The target was the BTB and MATH domain-containing protein 15-like from Ruditapes philippinarum, possibly a single domain of it: MEEDVTCFRTSLAEGFKICDGSITDEEKSSDIKTGNDKSTFDFSEKTWTNDFALIVEDEKLYVSKAVLALLSPVFNRMFQTDFREKDQTELNLPGKKVREMRDFLRSIYPGMSECISDENVYKLLPLAEEYQVTTLTAKCERFLISRLNKELPADDTKMMLQTAAIYNMEDLLVKLCKECPNSLPEMLFRQIFSYLRKSFQRSWIN

The starting design was an antibody Fv, numbered here sequentially along each chain: VH: QVQLQQSGTELKKPGASVKISCKATGYIFTKHIIEWIKQRPGHGLEWIGEIDPGDGETNYNENFKGKATFTANTSSNTVYMQLSSLTSEDSAVYYCARAVRLLGIDYWGQGTLVTVSA VL: DIVMTQSQKFMSTSVGDRVSVTCKASQNVYFSLAWYQEKPGQSPKTLIYSYNLRQSGVPDRFTGSASGTDFTLTITNVQSEDLAEYFCQQSFDDTSTFGGGTKLEIK

Structure prediction before any mutation:
Amino acid sequence: MEEDVTCFRTSLAEGFKICDGSITDEEKSSDIKTGNDKSTFDFSEKTWTNDFALIVEDEKLYVSKAVLALLSPVFNRMFQTDFREKDQTELNLPGKKVREMRDFLRSIYPGMSECISDENVYKLLPLAEEYQVTTLTAKCERFLISRLNKELPADDTKMMLQTAAIYNMEDLLVKLCKECPNSLPEMLFRQIFSYLRKSFQRSWIN
Amino acid sequence: QVQLQQSGTELKKPGASVKISCKATGYIFTKHIIEWIKQRPGHGLEWIGEIDPGDGETNYNENFKGKATFTANTSSNTVYMQLSSLTSEDSAVYYCARAVRLLGIDYWGQGTLVTVSA
Amino acid sequence: DIVMTQSQKFMSTSVGDRVSVTCKASQNVYFSLAWYQEKPGQSPKTLIYSYNLRQSGVPDRFTGSASGTDFTLTITNVQSEDLAEYFCQQSFDDTSTFGGGTKLEIK
Repeated sequence: MEEDVTCFRTSLAEGFKICDGSITDEEKSSDIKTGNDKSTFDFSEKTWTNDFALIVEDEKLYVSKAVLALLSPVFNRMFQTDFREKDQTELNLPGKKVREMRDFLRSIYPGMSECISDENVYKLLPLAEEYQVTTLTAKCERFLISRLNKELPADDTKMMLQTAAIYNMEDLLVKLCKECPNSLPEMLFRQIFSYLRKSFQRSWIN
Repeated sequence: QVQLQQSGTELKKPGASVKISCKATGYIFTKHIIEWIKQRPGHGLEWIGEIDPGDGETNYNENFKGKATFTANTSSNTVYMQLSSLTSEDSAVYYCARAVRLLGIDYWGQGTLVTVSA
Repeated sequence: DIVMTQSQKFMSTSVGDRVSVTCKASQNVYFSLAWYQEKPGQSPKTLIYSYNLRQSGVPDRFTGSASGTDFTLTITNVQSEDLAEYFCQQSFDDTSTFGGGTKLEIK
């Protein structure tokens, strides 16, 4: 995963944000010629590698089918069902918003490091779930874990618990129980514990 | 695109058994539990129990222990409910439903009518 | 078992009105409460899960709220297609339970 490969300033146990702007190339580019091009890549231009169009709100987002198929079992299946129509160069994605899809693509595409933040994590998660991009779900989970502290307000704790349940984020559930014990009523805590896998339960008890 | 497709209508005699299937598509099958719900005409909804396809663990309403048995087949993304020793009180529509633990049901199957008559 | 009580078995309203369906838990179920809509001749459909989270495709005129063990499904700007029976369900306890249902009639 990108954050695992590029984590060079702090330990993985410290909750740090996964941002494009924290990499040295971005800092060099603050004096720059092309640094903003990385952070603003918008998939608007057809290239020899990005030659397939996703049609979202009547806009074309040019991608590589092979890249999306490797990242997403859902896109992989969608491209394979179109096998009889080898000349297909477009796929319509009705009901999607172009800005959200663009942010999603930036978050998963190789060589792009979209920051996971409070502003986008809850917009990215539904798309990661729909397209079964488990690497993005894991990246979002790591971000949410980094937001935990013992003073987290009860409403934020509830939202993280709901999110962890929706997206099956077992590591986040364990951390919520351990890091925020005063934010969880005892009865709710017992029910969360009953849903953890045996390996997590054994690790947590010991 | 989450869908739960149940097997069709069943006509059975008292004392027989029935096995209802529920095929799940559109999500990673082992990520969420499947619940089974009974609805008789003029009665409300009654929770029969649940199965976690990830580890095969089941939890039954006490009123259905010995009556209902759940199994899951992860290679076909299908869960099953078997009802044994059928009586007229087992005549109902049976639903499978996907649920998120602690949060409730998010997707329902279309229902399977089981009719038990001599 | 946790008893879920929907004290109003029938409610009648008009198009454009605001209506509230209530559900009371016999003990704390925290956020583990869902609301389902069953229209005549159709299977149930989830409206709200986790007491206040709206399911995909559900209009924003349906909202869920809670005060302690008292849960409310509010329907604003009622439409004729809202003719249905509404059920609550708790999913906190090991044995999940449903409320008895509330039939909403539209005049």

The site was mostly helical. Heavy-chain CDR-H3 rested Val100 and Leu103 against the target's Ala165, with Leu103 also reaching Gln162 and Ile166, while Arg101 and Leu102 lay against the target's Tyr195. Light-chain aromatics covered the target's Lys158, Leu161, Ile166, Pro185, Met187, Leu188 and Gln191, and CDR-H1 met its Glu129 and Gln132. All structures and outcomes here were computed, and binding was never measured. Each variant was built on, and compared with, the best design so far.

Heavy-chain L103R was expected to be a much weaker binder. Leu103 had nestled against the target's Gln162, Ala165 and Ile166, and with arginine the complex could not be modelled reliably. A long, charged side chain probably suited this largely nonpolar patch poorly.

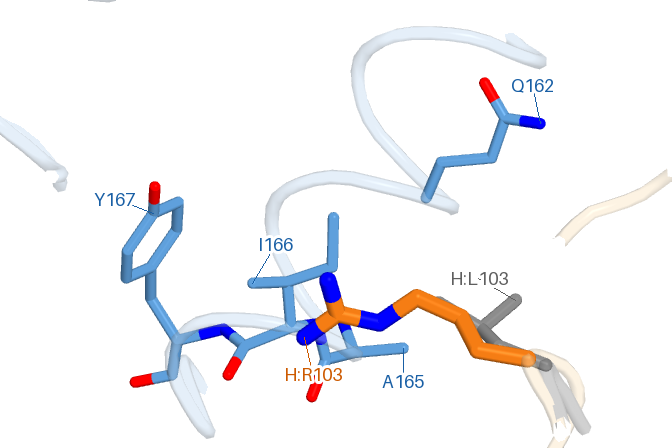
Heavy-chain L103R, overlaid on the earlier pose near target Gln162, Ala165 and Ile166, with the old side chain gray, the new one orange and the target blue. In every panel, a dashed line is a polar contact in that particular model; a bond that most other predictions lack is treated as absent in the text.

Heavy-chain L102Y with light-chain N52F also gave a much weaker predicted binder. Leu102 had leaned on the target's Tyr195, and Asn52, in CDR-L2, had only grazed its Gln162. Both mutations added bulky rings, but no dependable pose emerged, and their effects could not be separated.

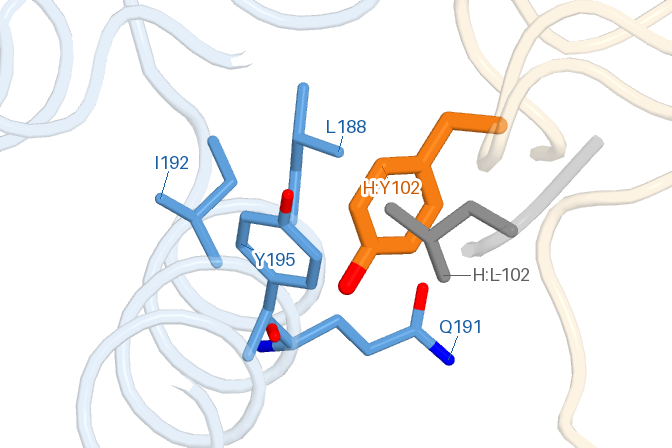
Heavy-chain L102Y near target Leu188, Gln191, Ile192 and Tyr195.

With light-chain F92Y, in CDR-L3, the expected binding was weaker. Phe92 had lain against the target's Met187, Leu188 and Gln191, with a backbone hydrogen bond to Gln191. Tyrosine kept the Gln191 contacts but lost Met187 and Leu188, suggesting that the added hydroxyl drew the ring away from its hydrophobic partners.

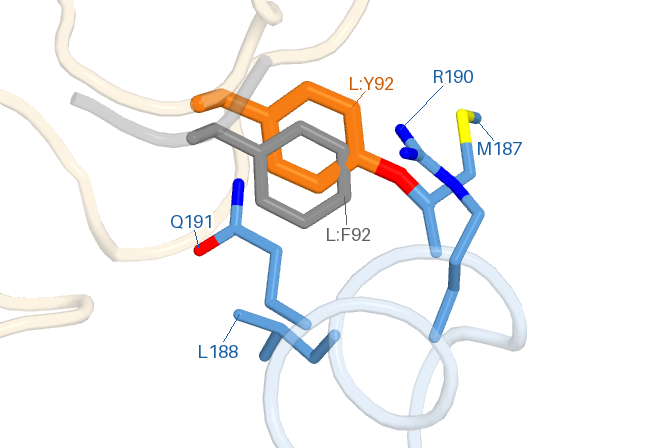
Light-chain F92Y near target Met187, Leu188 and Gln191.

Light-chain F92N was likewise expected to be a weaker binder. Small, polar asparagine retained only the backbone hydrogen bond, and heavy-chain Leu102 lost the target's Tyr195. Heavy-chain Lys31 gained a backbone hydrogen bond to the target's Asn168, but heavy-chain Arg101 came near the like charge of its Lys198. The lost nonpolar cover probably mattered most.

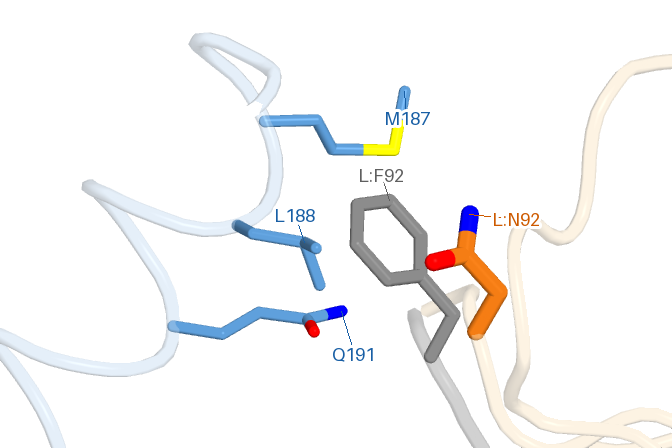
Light-chain F92N near target Met187, Leu188 and Gln191.

The framework mutation Y49N in the light chain produced a weaker predicted binder. Tyr49 had rested on the target's Ile166, whereas the shorter asparagine made no lasting contact. Framework residues can belong to an interface, and this ring apparently helped bury a hydrophobic side chain.

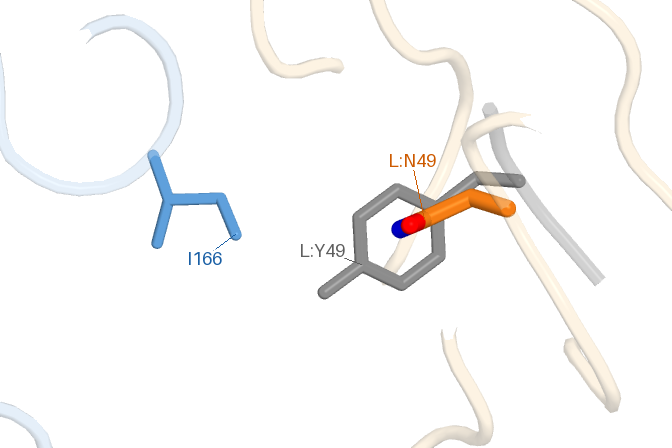
Light-chain Y49N near target Ile166.

Light-chain N52H was expected to bind much more weakly. Asn52 had hardly engaged the target's Gln162, yet histidine left the complex without a trustworthy pose. A ring may have fitted badly here, though the original contact did not explain so large an effect.

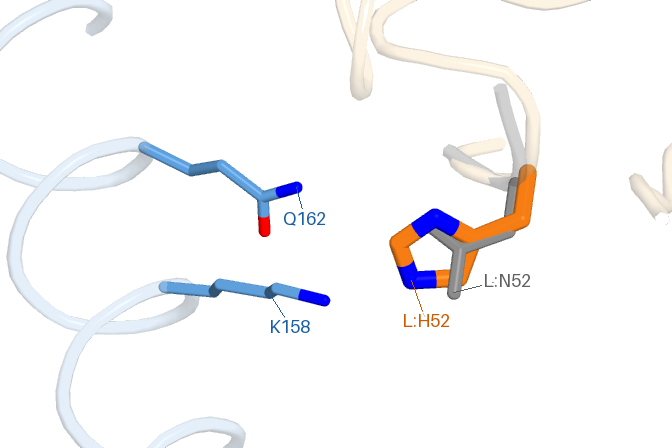
Light-chain N52H near target Lys158 and Gln162.

Light-chain N52E was expected to be a stronger binder. Glutamate turned that marginal contact into a salt bridge with the target's Lys158 and a hydrogen bond to its Gln162. Its extra reach and negative charge evidently suited this polar stretch, even though light-chain Ser50 lost its backbone hydrogen bond to Gln162. The mutation was carried forward.

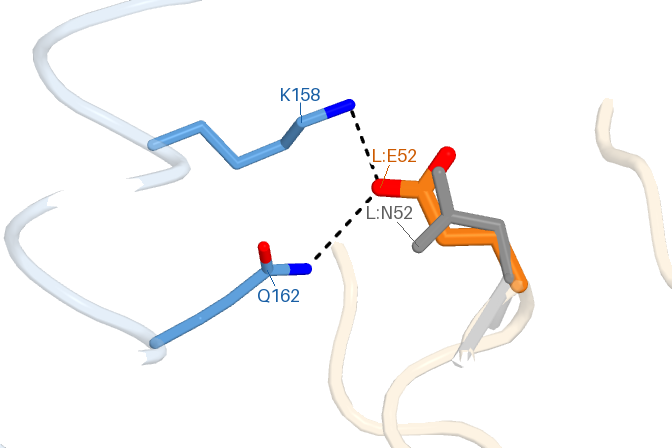
Light-chain N52E near target Lys158 and Gln162.

Heavy-chain L102Y, now alone on this new background, gave a much weaker expected binder. Tyrosine settled against the target's Gln191 and Ile192, abandoning Tyr195, while heavy-chain Lys31 gained a backbone hydrogen bond to its Asn168. The larger ring probably could not fit where leucine had, which may also have contributed to the earlier paired result.

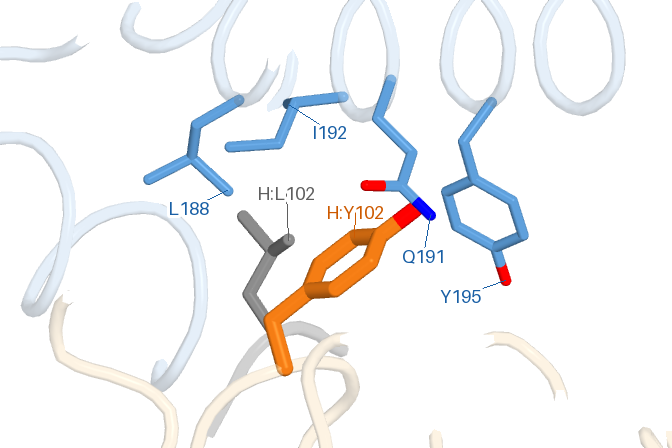
Heavy-chain L102Y near target Leu188, Gln191, Ile192 and Tyr195.

Heavy-chain G54H left predicted binding about the same. Neither glycine nor histidine at this CDR-H2 position made persistent contact with the target, so the added ring seemingly had little to offer or disturb. It was not retained at this stage.

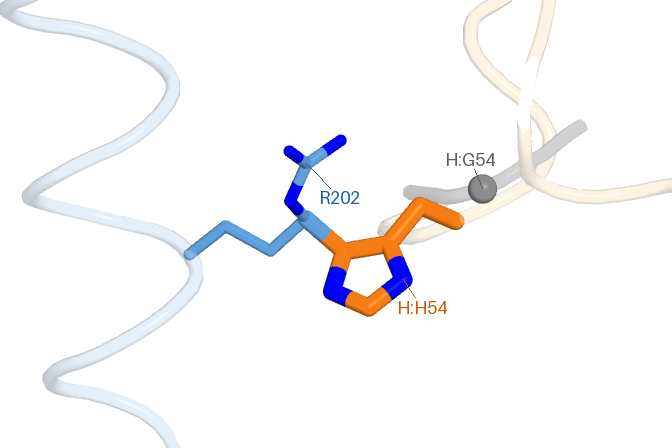
Heavy-chain G54H near target Arg202.

Together, heavy-chain G26Q and L103V made a weaker predicted binder. In CDR-H1, Gly26 had just brushed the target's Gln132; glutamine formed a backbone hydrogen bond to it and touched the target's Arg77, but heavy-chain Ile28 lost Gln132. The shorter Val103 kept the target's Ala165 and Ile166 but not Gln162. Heavy-chain Val100 also lost Ala165, and light-chain Tyr30 and Phe31 rearranged their contacts. Either mutation could have been responsible.

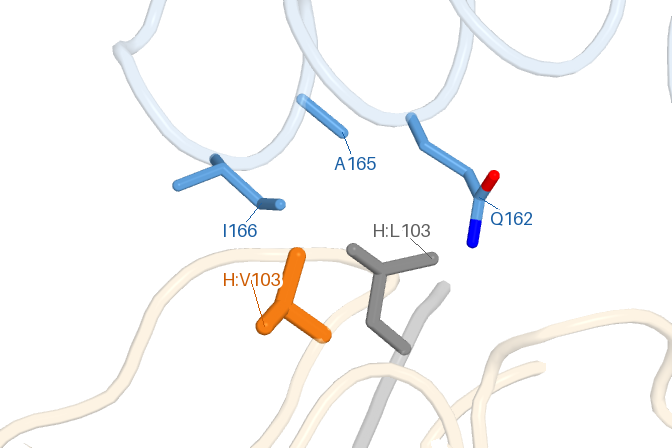
Heavy-chain L103V near target Gln162, Ala165 and Ile166.

A variant combining heavy-chain R101I and light-chain L53T was also expected to bind more weakly. Ile101 kept arginine's contact with the target's Tyr195 and added Ala165, but heavy-chain Leu102 moved from Tyr195 to Ile192. The smaller Thr53 scarcely reached the target's Gln162, which leucine had covered. Light-chain Tyr51 and Glu52 lost their hydrogen bonds to its Lys158 and Gln162, respectively. Those losses plausibly outweighed the gains, though neither mutation was tested alone.

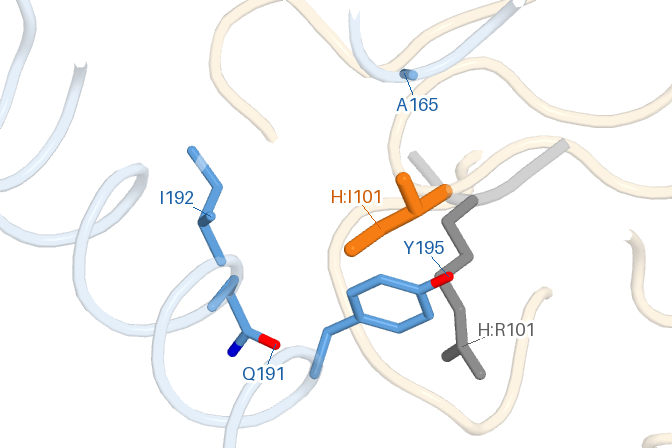
Heavy-chain R101I near target Ala165, Gln191, Ile192 and Tyr195.

Light-chain E52S with L53Y was expected to be a much weaker binder. Serine removed the charge that had paired with the target's Lys158, and tyrosine put a larger group where leucine had met its Gln162. No reliable pose remained to show which change mattered more.

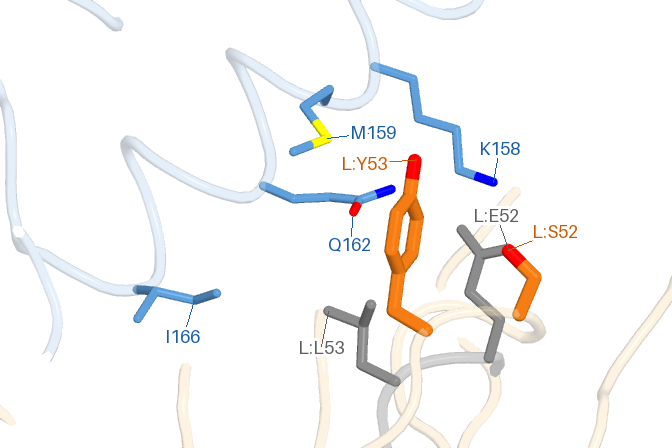
Light-chain E52S and L53Y near target Lys158, Met159, Gln162 and Ile166.

For light-chain D94L, in CDR-L3, expected binding was essentially unchanged. Aspartate had only skimmed the target's Gln191, and leucine skimmed Gln191 and Lys198. Light-chain Tyr30 gained the target's Leu188 while Phe92 lost its Met187, perhaps an even trade. Aspartate stayed.

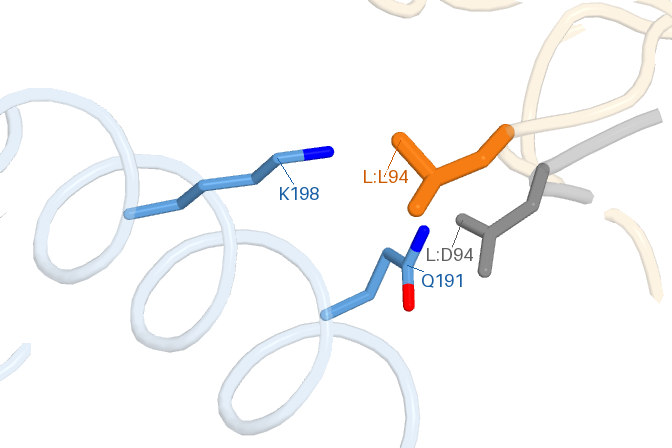
Light-chain D94L near target Gln191 and Lys198.

Heavy-chain G26V yielded a much weaker predicted binder. Valine made no stable target contact, and the pose shifted. Despite some new contacts, heavy-chain Ile28, Val100 and Leu103 lost the target's Gln132, Ala165 and Gln162, respectively. Glycine permits backbone shapes that other residues resist, and may have set the conformation of CDR-H1; Ile28 had also lost its contact in the variant carrying glutamine here.

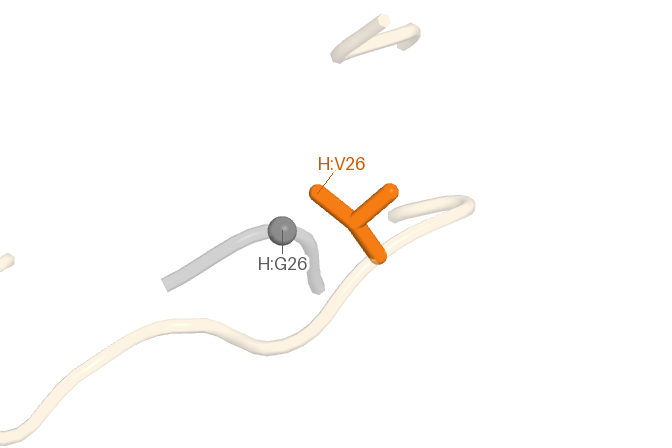
Heavy-chain G26V, with no target residue close enough to be drawn.

With heavy-chain V100I, the antibody was expected to be a stronger binder. Valine had by now been touching both Ala165 and Ile166 of the target, and isoleucine kept both, while heavy-chain His32 gained a hydrogen bond to the backbone of Ile166. The extra carbon probably filled the space more snugly without changing its chemistry. This became the best design so far.

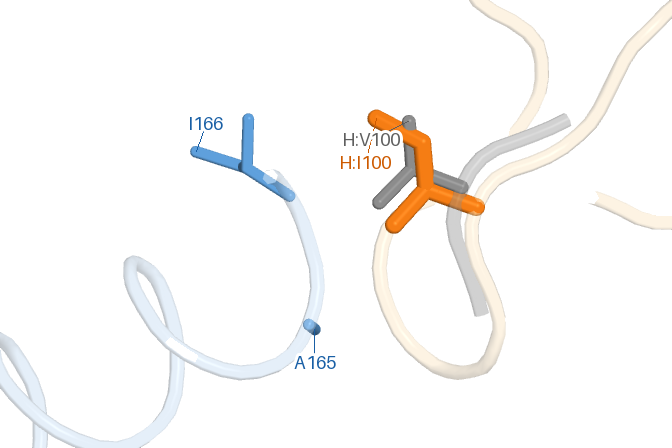
Heavy-chain V100I near target Ala165 and Ile166.

Light-chain F92V lowered the expected binding strength. Valine kept the target's Met187 and the backbone hydrogen bond to Gln191, but gave up the packing against Leu188 and Gln191. Heavy-chain Leu102 also moved from the target's Tyr195 to Gln191. Taken with tyrosine and asparagine, this suggested that the position needed both the size and the nonpolar character of phenylalanine.

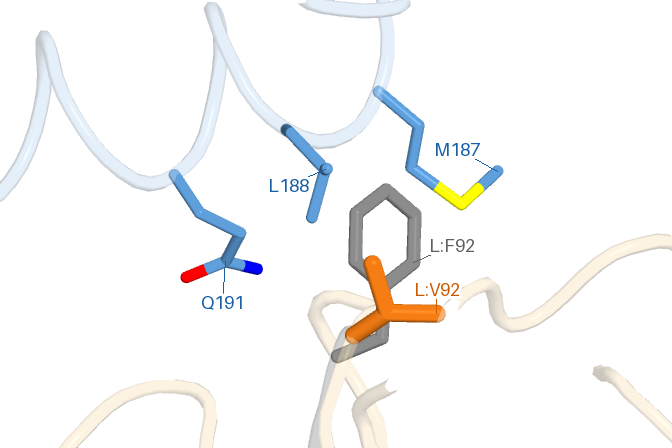
Light-chain F92V near target Met187, Leu188 and Gln191.

Heavy-chain K31Y with G54H was expected to be a stronger binder, and both mutations were kept. Lys31 had formed a salt bridge with the target's Glu129 and touched its Asn168; tyrosine retained only the Asn168 contact, and His54 again had no lasting partner. The earlier neutral result for G54H pointed toward Tyr31, whose ring may have covered Asn168 better, but K31Y was never tested alone. The contacts did not explain the gain.

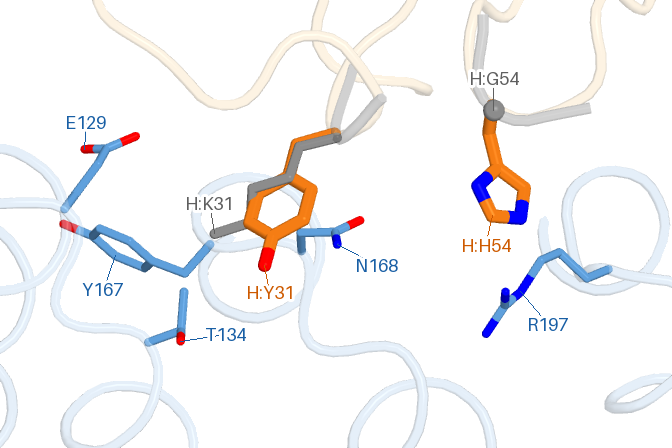
Heavy-chain K31Y and G54H near target Glu129, Thr134, Tyr167, Asn168 and Arg197.

That variant was the best overall, carrying heavy-chain K31Y, G54H and V100I and light-chain N52E. It had a confidently modelled interface and was expected to be a much stronger binder than the starting design: VH: QVQLQQSGTELKKPGASVKISCKATGYIFTYHIIEWIKQRPGHGLEWIGEIDPHDGETNYNENFKGKATFTANTSSNTVYMQLSSLTSEDSAVYYCARAIRLLGIDYWGQGTLVTVSA VL: DIVMTQSQKFMSTSVGDRVSVTCKASQNVYFSLAWYQEKPGQSPKTLIYSYELRQSGVPDRFTGSASGTDFTLTITNVQSEDLAEYFCQQSFDDTSTFGGGTKLEIK

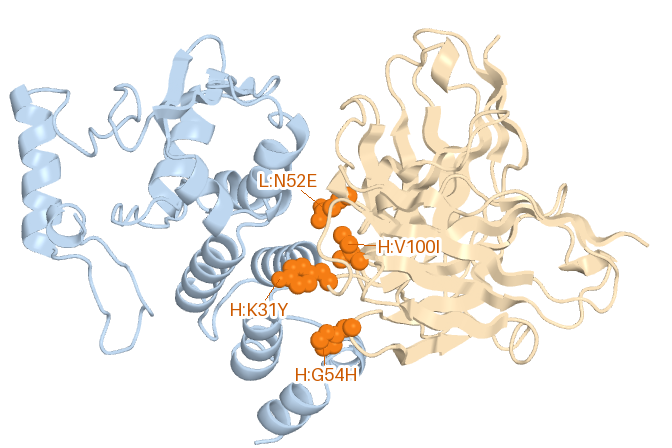
The whole final complex, with the target pale blue, the antibody pale orange and the side chains that differ from the start as orange spheres.

The predictions favored a closely fitted nonpolar center. Heavy-chain Ile100 and Leu103 covered the target's Ala165 and Ile166, with light-chain Tyr49 also on Ile166, while heavy-chain Leu102 met its Ile192 and Tyr195. Light-chain Phe92 was preferred over Met187, Leu188 and Gln191, alongside the unvaried Tyr30 and Phe31. At the target's Lys158 and Gln162, the models favored an acidic side chain with glutamate's reach at light-chain 52, flanked by hydrogen bonds from Ser50 and Tyr51 and by Leu53. Heavy-chain Tyr31 with His54 was favored as a pair, even without the salt bridge to the target's Glu129.

The predictions argued against arginine at heavy-chain 103, tyrosine at heavy-chain 102, replacing heavy-chain Gly26, histidine at light-chain 52, shrinking light-chain Tyr49, and making light-chain Phe92 smaller or more polar.